Mutating a minibinder against glycine cleavage system H protein

The target was glycine cleavage system H protein: MMTVYFTKDHEWIRLEGDQALVGITDYAQSQLGDVVYVELPEVGKTFAKGDDAAVVESVKAASDVYAPVSGVVVAVNAALEKSPAMINDAPESDGWFWKLTLTEPGELDGLLDEAAYKAFIDTL

The starting minibinder was: PLFFPNAAALAAYLIRELEREKRRVRARGGSGSAAALKRLKRRFRPKLRREIEEFLRQQERLRRAQ

Modelled complex:
């Protein structure tokens, strides 16, 4: 069962067994515009929920990507370093940023499901 | 002389140059390669932002001249 949660900072997290993928939402990429550069976390780094984990630079602005949950980075999407526009093209699929092993699974309870996230972005 | 139709094209060029320089650092090898790569990436972000801003200022000057 593949479950996706969202943050109010427009990160998504998709569960894959004992691991999860993290990226930014379609809404986030649309607000950023043309993404030209990313900085991904280092493999082996441990994050607490809310830490600055990655950076996205667009023509318009730079934005931090926050860790949606606590975890240990086990992989990064190296293709983003060569082709940052993948974030614009497929933000919620091929445009994933990093994979983690969750260290605090209970933190998922505080995140938004898809319906709650869609309702949230409608208020913006 | 380099010409860029938009800021994204300029950024793509600068990223290709960064990748080329990263390859040169790796090819030299040695115990300092990881630190050299980190310094290169750290210096790149402010350079990229400066170049994009300068490009956008030049485009605005050309627009005003019309």
């Amino acid at each position: 069962m593949m479950t996706v949660y969202f943050t109010k900072d427009h990160e998504w997290i998709r569960l894959e067994g004992d691991q999860a993928l993290v990226g930014i939402t379609d809404y986030a990429q649309s607000q950023l515009g043309d993404v030209v550069y990313v900085e991904l976390p280092e493999v082996g780094k441990t994050f607490a929920k809310g830490d600055d984990a990655a950076v996205v630079e667009s023509v318009k602005a730079a934005s931090d990507v926050y860790a949606p949950v606590s975890g240990v980075v086990v992989a990064v999407n190296a293709a983003l370093e060569k082709s940052p526009a993948m974030i614009n093209d497929a933000p919620e699929s091929d445009g994933w940023f990093w994979k983690l092993t969750l260290t605090e699974p209970g933190e998922l309870d505080g995140l938004l499901d898809e319906a709650a996230y869609k309702a949230f972005i409608d208020t913006l | 002389p380099l010409f860029f139709p938009n800021a994204a094209a300029l950024a793509a060029y600068l990223i290709r140059e960064l990748e080329r320089e990263k390859r040169r650092v790796r090819a030299r090898g040695g115990s300092g390669s990881a630190a050299a790569l980190k310094r290169l990436k750290r210096r790149f972000r402010p350079k990229l932002r400066r170049e994009i801003e300068e490009f956008l200022r030049q485009q605005e000057r050309l627009r005003r001249a019309q």

All structures and binding effects described here came from computation, and none was measured.

Following F44W, R45K and R49Y, all in the binder's second helix, the target was predicted to be bound worse than by the starting design. The mutations enlarged one aromatic ring, added another and removed two arginines. Neither design could be placed reliably on the target, so no contact explained the loss, and the start remained the running best.

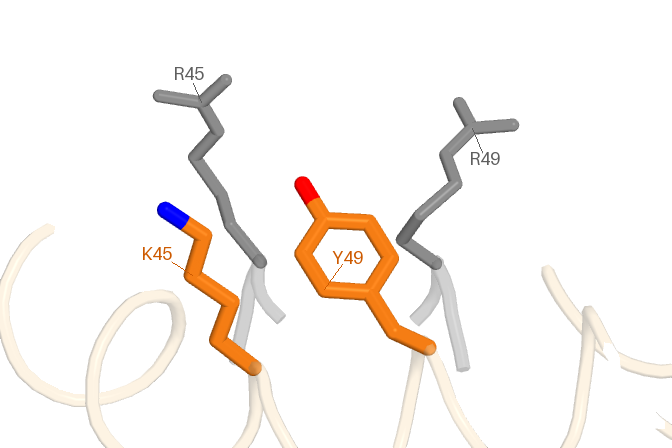
R45K and R49Y, with the old binder laid onto the new pose, old side chains gray and new ones orange; target residues, otherwise blue, are too distant to be drawn. The close-ups each come from a single predicted structure, whose polar contacts are dashed; only those that persist from model to model count as bonds in the text.

The A11L and F44M changes seemed to hurt predicted binding. They added hydrophobic bulk to the first helix and traded a rigid ring for a flexible chain in the second. The binder's position stayed uncertain, and both were dropped.

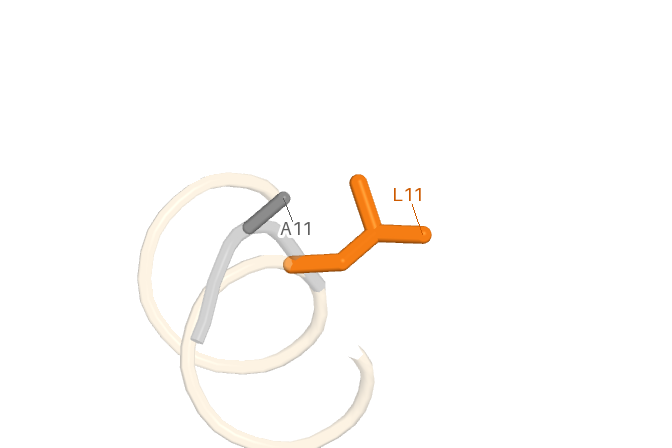
A11L, with the old binder laid onto the new pose and no target residue near enough to draw.

A7V with R45K probably left the binder holding the target less tightly, by the prediction. One put a branched side chain in the first helix, and the other kept a positive charge in the second while giving up the guanidinium group. There was no dependable interface to interpret.

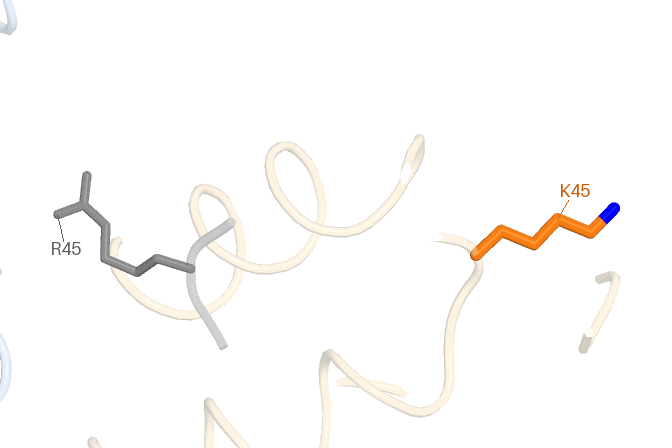
R45K, with the old binder overlaid on the new pose and no target residue within drawing range.

E19K and F44Q made for a weaker predicted binder. This candidate reversed a charge on the first helix and replaced a ring on the second with a polar amide. It too lacked a settled orientation and was set aside.

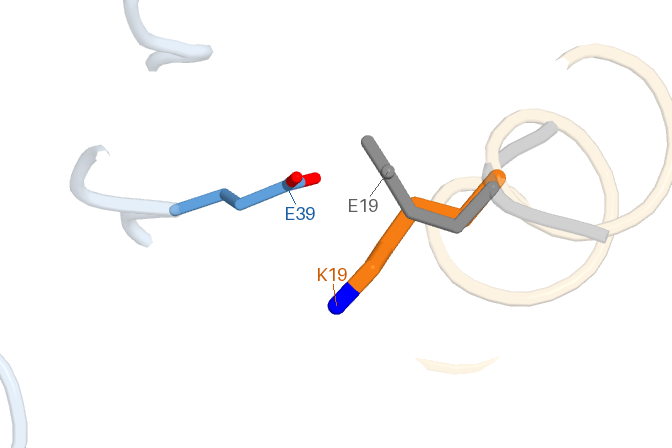
E19K and target E39, with the old binder laid onto the new pose.

For R45K alone, computed affinity was lower than for the running best. Since the charge was unchanged, the result suggested that arginine's flat, multiply hydrogen-bonding end mattered at this position, although the pose was too uncertain to assign it a partner.

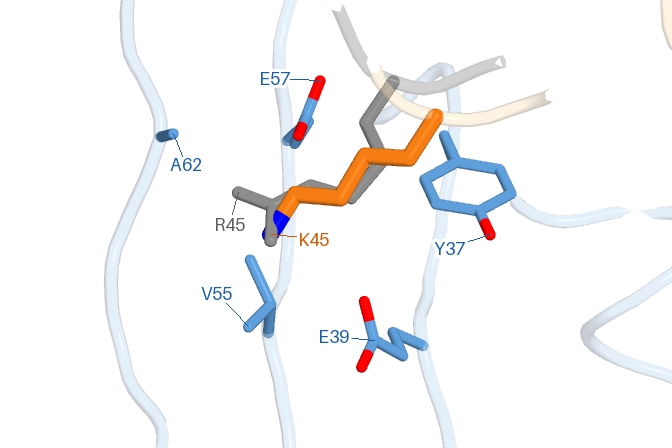
R45K with target Y37, E39, V55, E57 and A62.

After A8S, K41T and R45W, the target was expected to be bound worse than by the running best. The first helix gained a hydroxyl and the second lost two positive charges. That fitted a preference for arginine at binder position 45, but three simultaneous mutations and an unresolved pose could not establish the cause.

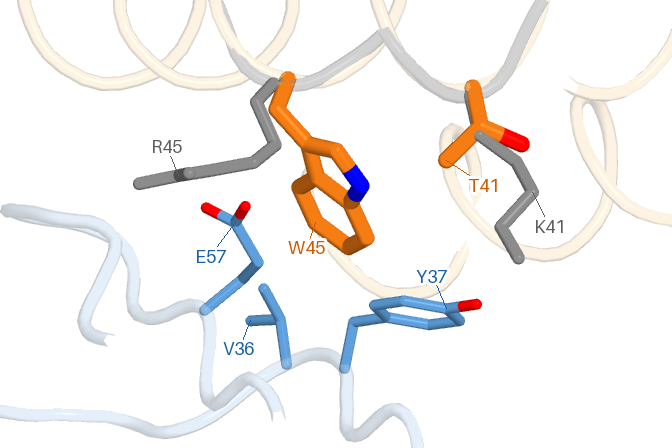
R45W and K41T with target V36, Y37 and E57, the old binder laid onto the new pose.

Together, P46V, E53G and L56D seemed to do little to predicted binding. The second helix lost a proline, gained a flexible glycine and exchanged a leucine for an acid. Their effects may have been small or may have cancelled, and no trustworthy complex emerged. The starting design was retained.

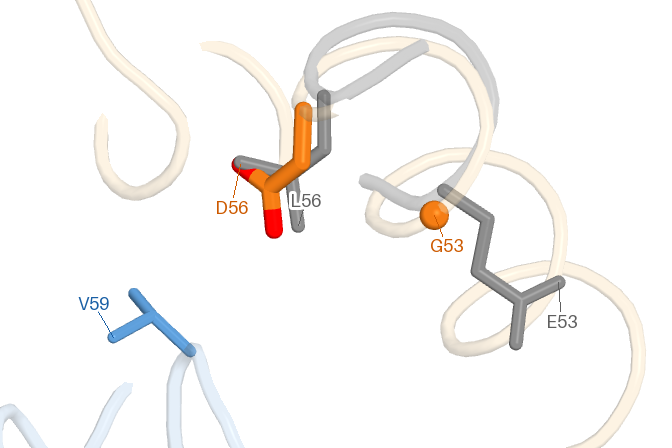
L56D and E53G with target V59.

R45N was predicted to leave the binder attached less tightly. Asparagine can form hydrogen bonds but has neither arginine's reach nor its charge. The geometry remained undefined, yet two single substitutions now favored keeping the binder's R45.

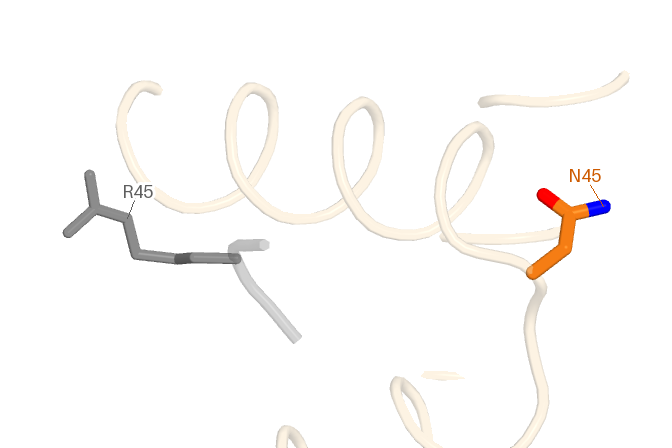
R45N, with the old binder laid onto the new pose and no target residue close enough to show.

A11N, K41N and R49W gave a weaker modelled binder. They placed an amide on each helix and a bulky indole on the second, at the cost of two positive charges. Without a credible placement I could not separate their effects, and none was kept.

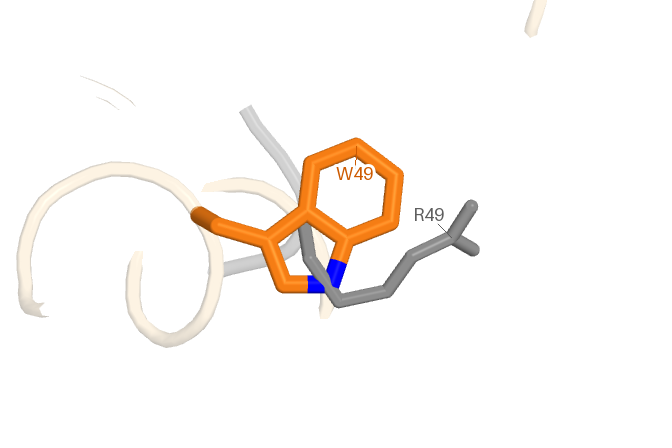
R49W, with the old binder superposed on the new pose and no target residue in range.

With I52L, in the second helix, predicted affinity was higher than for the starting design, and the complex took on a well-defined arrangement. The new leucine only grazed target S58 and V59, so its own contacts hardly explained the gain. Leucine suits a helix better than beta-branched isoleucine does, and it may have helped this segment settle against the target.

In that arrangement, the binder's I15 and L18 lay against target Y37, its R49 paired with target E57, and its L56 rested on target V59. This candidate became the running best.

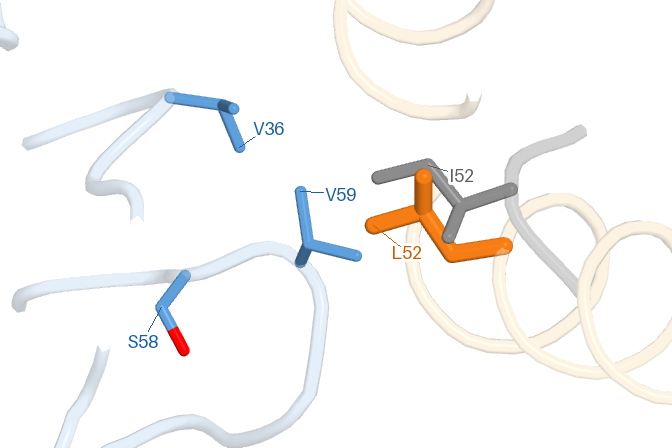
I52L with target V36, S58 and V59.

Following K41E, R49H and L56M, the target was predicted to be bound far worse than by the running best, and the defined pose was lost. The binder's R49 had made a salt bridge to target E57, hydrogen-bonded to the backbone of S58, V59 and A61, and packed against A61. A shorter, mostly neutral histidine would struggle to do all that. The binder's K41 had only brushed target E39 and E42, but a glutamate there could have been repelled by both, while L56M altered a side chain lying on target V59. I suspected R49H most, though it was not tested alone.

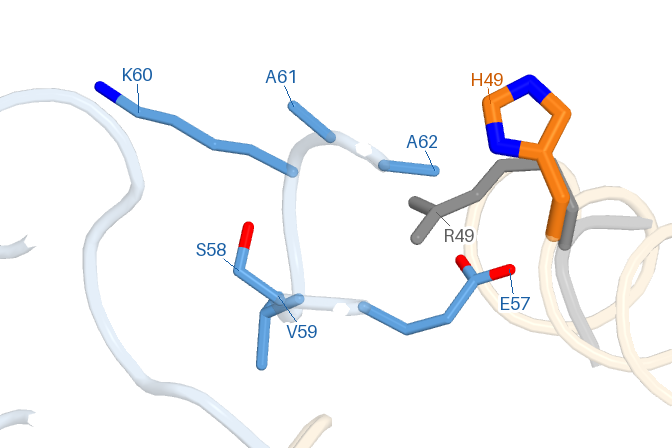
R49H with target E57, S58, V59, K60, A61 and A62, the variant laid onto the earlier design's pose.

The I15V and L18F changes seemed to help predicted binding greatly. Both sites, about a turn apart on the first helix, touched target Y37 before and after, and the binder's R45 now packed against that tyrosine too. Phenylalanine offered an aromatic partner for the ring, and the smaller valine may have made room for a closer fit around it. The pair was carried forward, with the credit undivided.

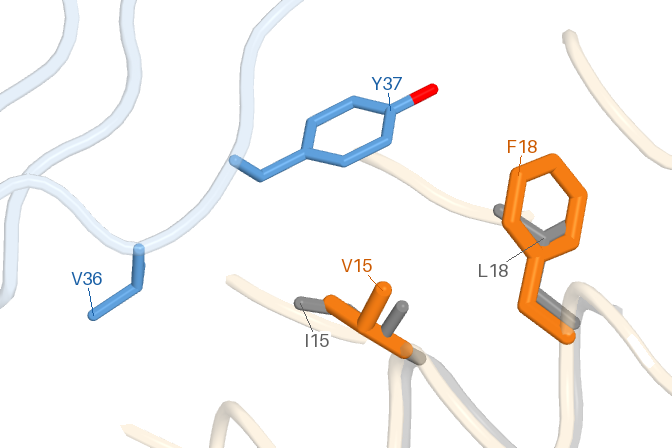
I15V and L18F with target V36 and Y37.

A11V with R45Y probably loosened binding a great deal, as computed, and left the binder without a reliable placement. Its A11 had sat against target V36, where a branched side chain might have been crowded. Its R45 had lain along target Y37, E39 and V55 and formed a salt bridge with E57. Tyrosine could supply packing surface but no positive charge. A need for both arginine's shape and its charge would also fit the earlier losses with lysine, asparagine and tryptophan, though A11V may have contributed here.

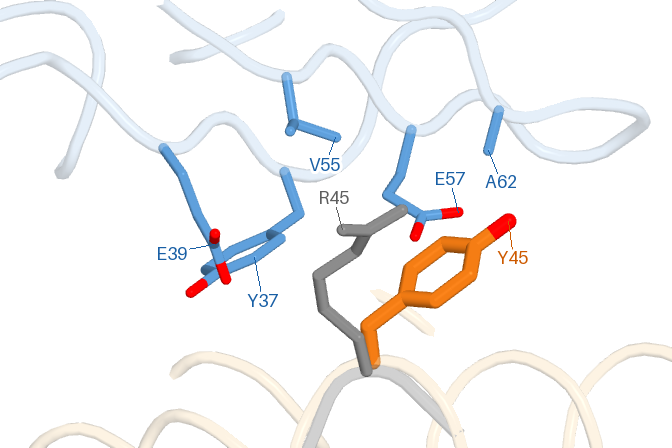
R45Y with target Y37, E39, V55, E57 and A62, the variant laid onto the earlier design's pose.

F18W and L56V produced a much weaker predicted binder. Where the binder's F18 had packed against target Y37, tryptophan found no lasting contact, perhaps because it was too large for the space. Valine at binder position 56 scarcely reached target V59, on which leucine had rested. Elsewhere, target E39 gained a salt bridge with the binder's K41 but lost its packing with R45. The new charge pair evidently did not compensate, and the running best stood.

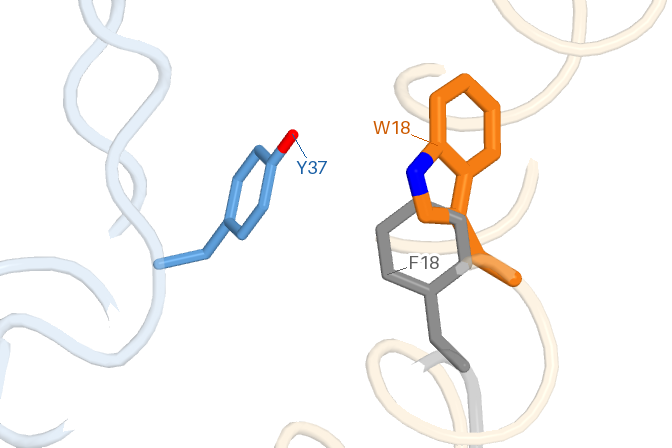
F18W with target Y37.

For A8V, A36V and E53G, computed affinity was higher than for the running best. On the first helix, A8 had only skimmed target V36 and V59, whereas valine packed against target D34, presumably through its extra reach. Binder positions 36 and 53, on the second helix, had no persistent target contact before or after, but L52, next to the new glycine, now packed against target V59. Either new contact could have contributed, and all three mutations were kept.

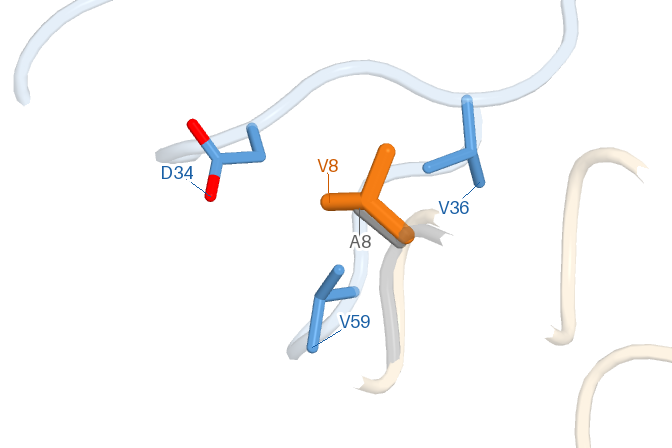
A8V with target D34, V36 and V59.

After F18L and K22I, both on the first helix, the target was expected to be bound far worse than by the running best. The binder's orientation became uncertain again. Its K22 had made no regular contact with the target, whereas F18 had lain against target Y37, making the lost ring the likelier cause. Leucine had reached that tyrosine earlier, but alongside I15 and in a lower-ranked design. An effect of K22I on the binder's own fold could not be excluded.

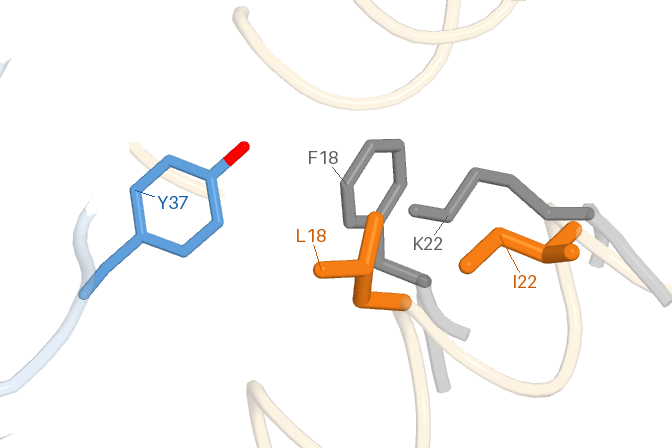
F18L and K22I with target Y37, the variant laid onto the earlier design's pose.

The R42K change seemed to do next to nothing to predicted binding. Neither side chain at this second-helix position engaged the target consistently, which probably explained why a swap that had hurt at binder position 45 was tolerated here. The running best kept R42.

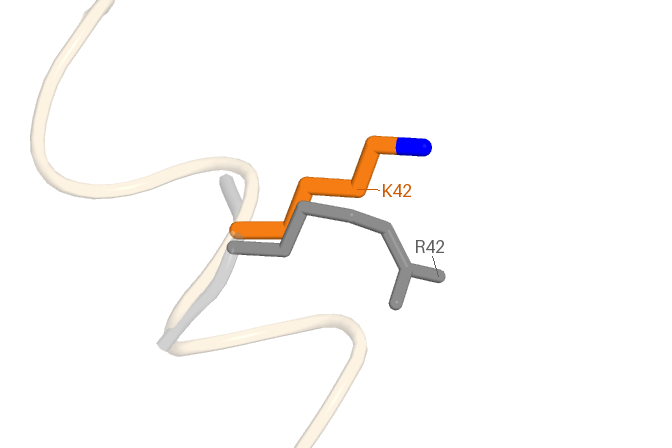
R42K, with no target residue near enough to draw.

A12S, K47F and R57E were predicted to leave the binder holding the target much less tightly, and the complex lost its definition. None of the three original residues had been in sustained contact with the target, so lost contacts at these sites did not explain it. Serine might have weakened the first helix, or phenylalanine might have changed how the second packed, but both ideas were conjecture. The set was discarded.

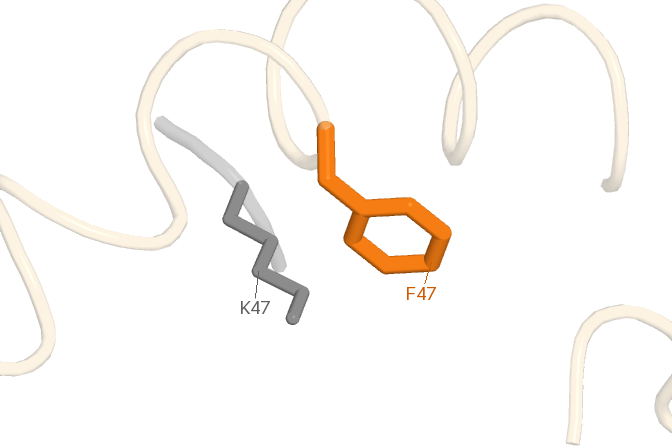
K47F, with the variant laid onto the earlier design's pose and no target residue close enough to show.

R23E and R57E made for a stronger predicted binder, and both were kept. These binder positions, one on each helix, had no stable target contact as arginine or as glutamate, so the interface offered no direct explanation. Reducing the charge of a very basic binder may have eased repulsion within it. The result also showed that R57E could be tolerated, shifting suspicion in the previous candidate toward A12S, K47F or the combination.

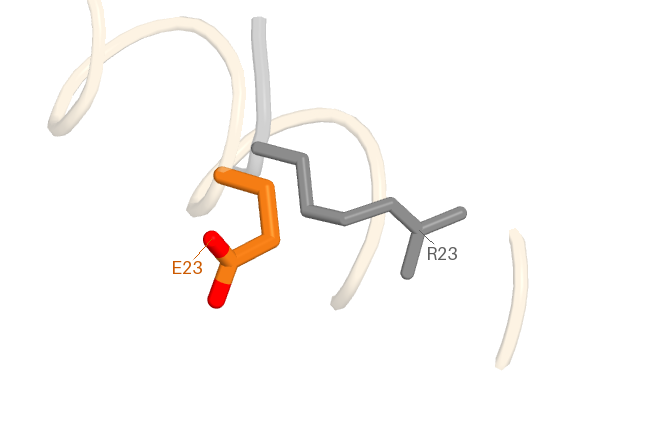
R23E, with no target residue within drawing range.

That candidate was the best overall, with a confidently modelled interface and far better predicted binding than the start. It carried A8V, I15V, L18F, R23E, A36V, I52L, E53G and R57E: PLFFPNAVALAAYLVREFEREKERVRARGGSGSAAVLKRLKRRFRPKLRRELGEFLEQQERLRRAQ

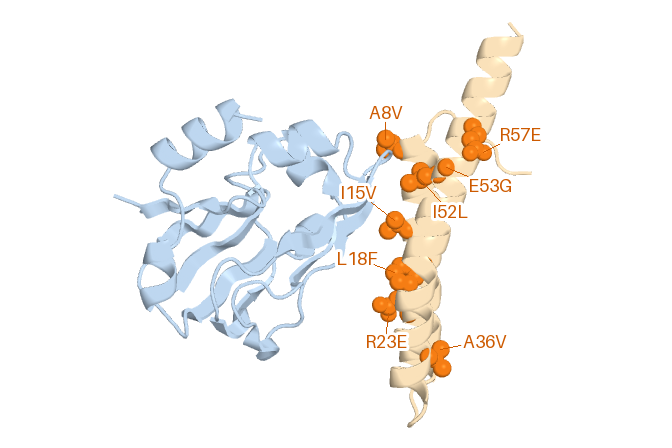
The whole final complex, with the target pale blue, the binder pale orange and side chains that differ from the start as orange spheres.

The predictions favored a binder that surrounded target Y37 from both helices, using V15 and F18 from the first and F44, R45 and L48 from the second. At binder position 18, candidates with phenylalanine outranked those with leucine or tryptophan, though another mutation always came along. Around this center they favored modest nonpolar side chains: the binder's V8 against target D34 and V36, its A11 against target V36, and its A7, L52 and L56 against target V59. Among these, only the preference for leucine over isoleucine at position 52 was isolated.

The polar side of the favored interface rested on two binder arginines, R45 and R49, both paired with target E57. R45 also packed across the target's strands, R49 hydrogen-bonded to the backbone around the target's V59 loop, and the binder's K41 lay against target E39. The predictions argued against replacing R45, even with lysine. Less directly, they argued against replacing R49, putting an acid at binder position 41, enlarging A11 or shortening L56. They favored keeping the long basic side chains that faced the target's acids, and confining new negative charge to sites away from the interface, such as binder positions 23 and 57.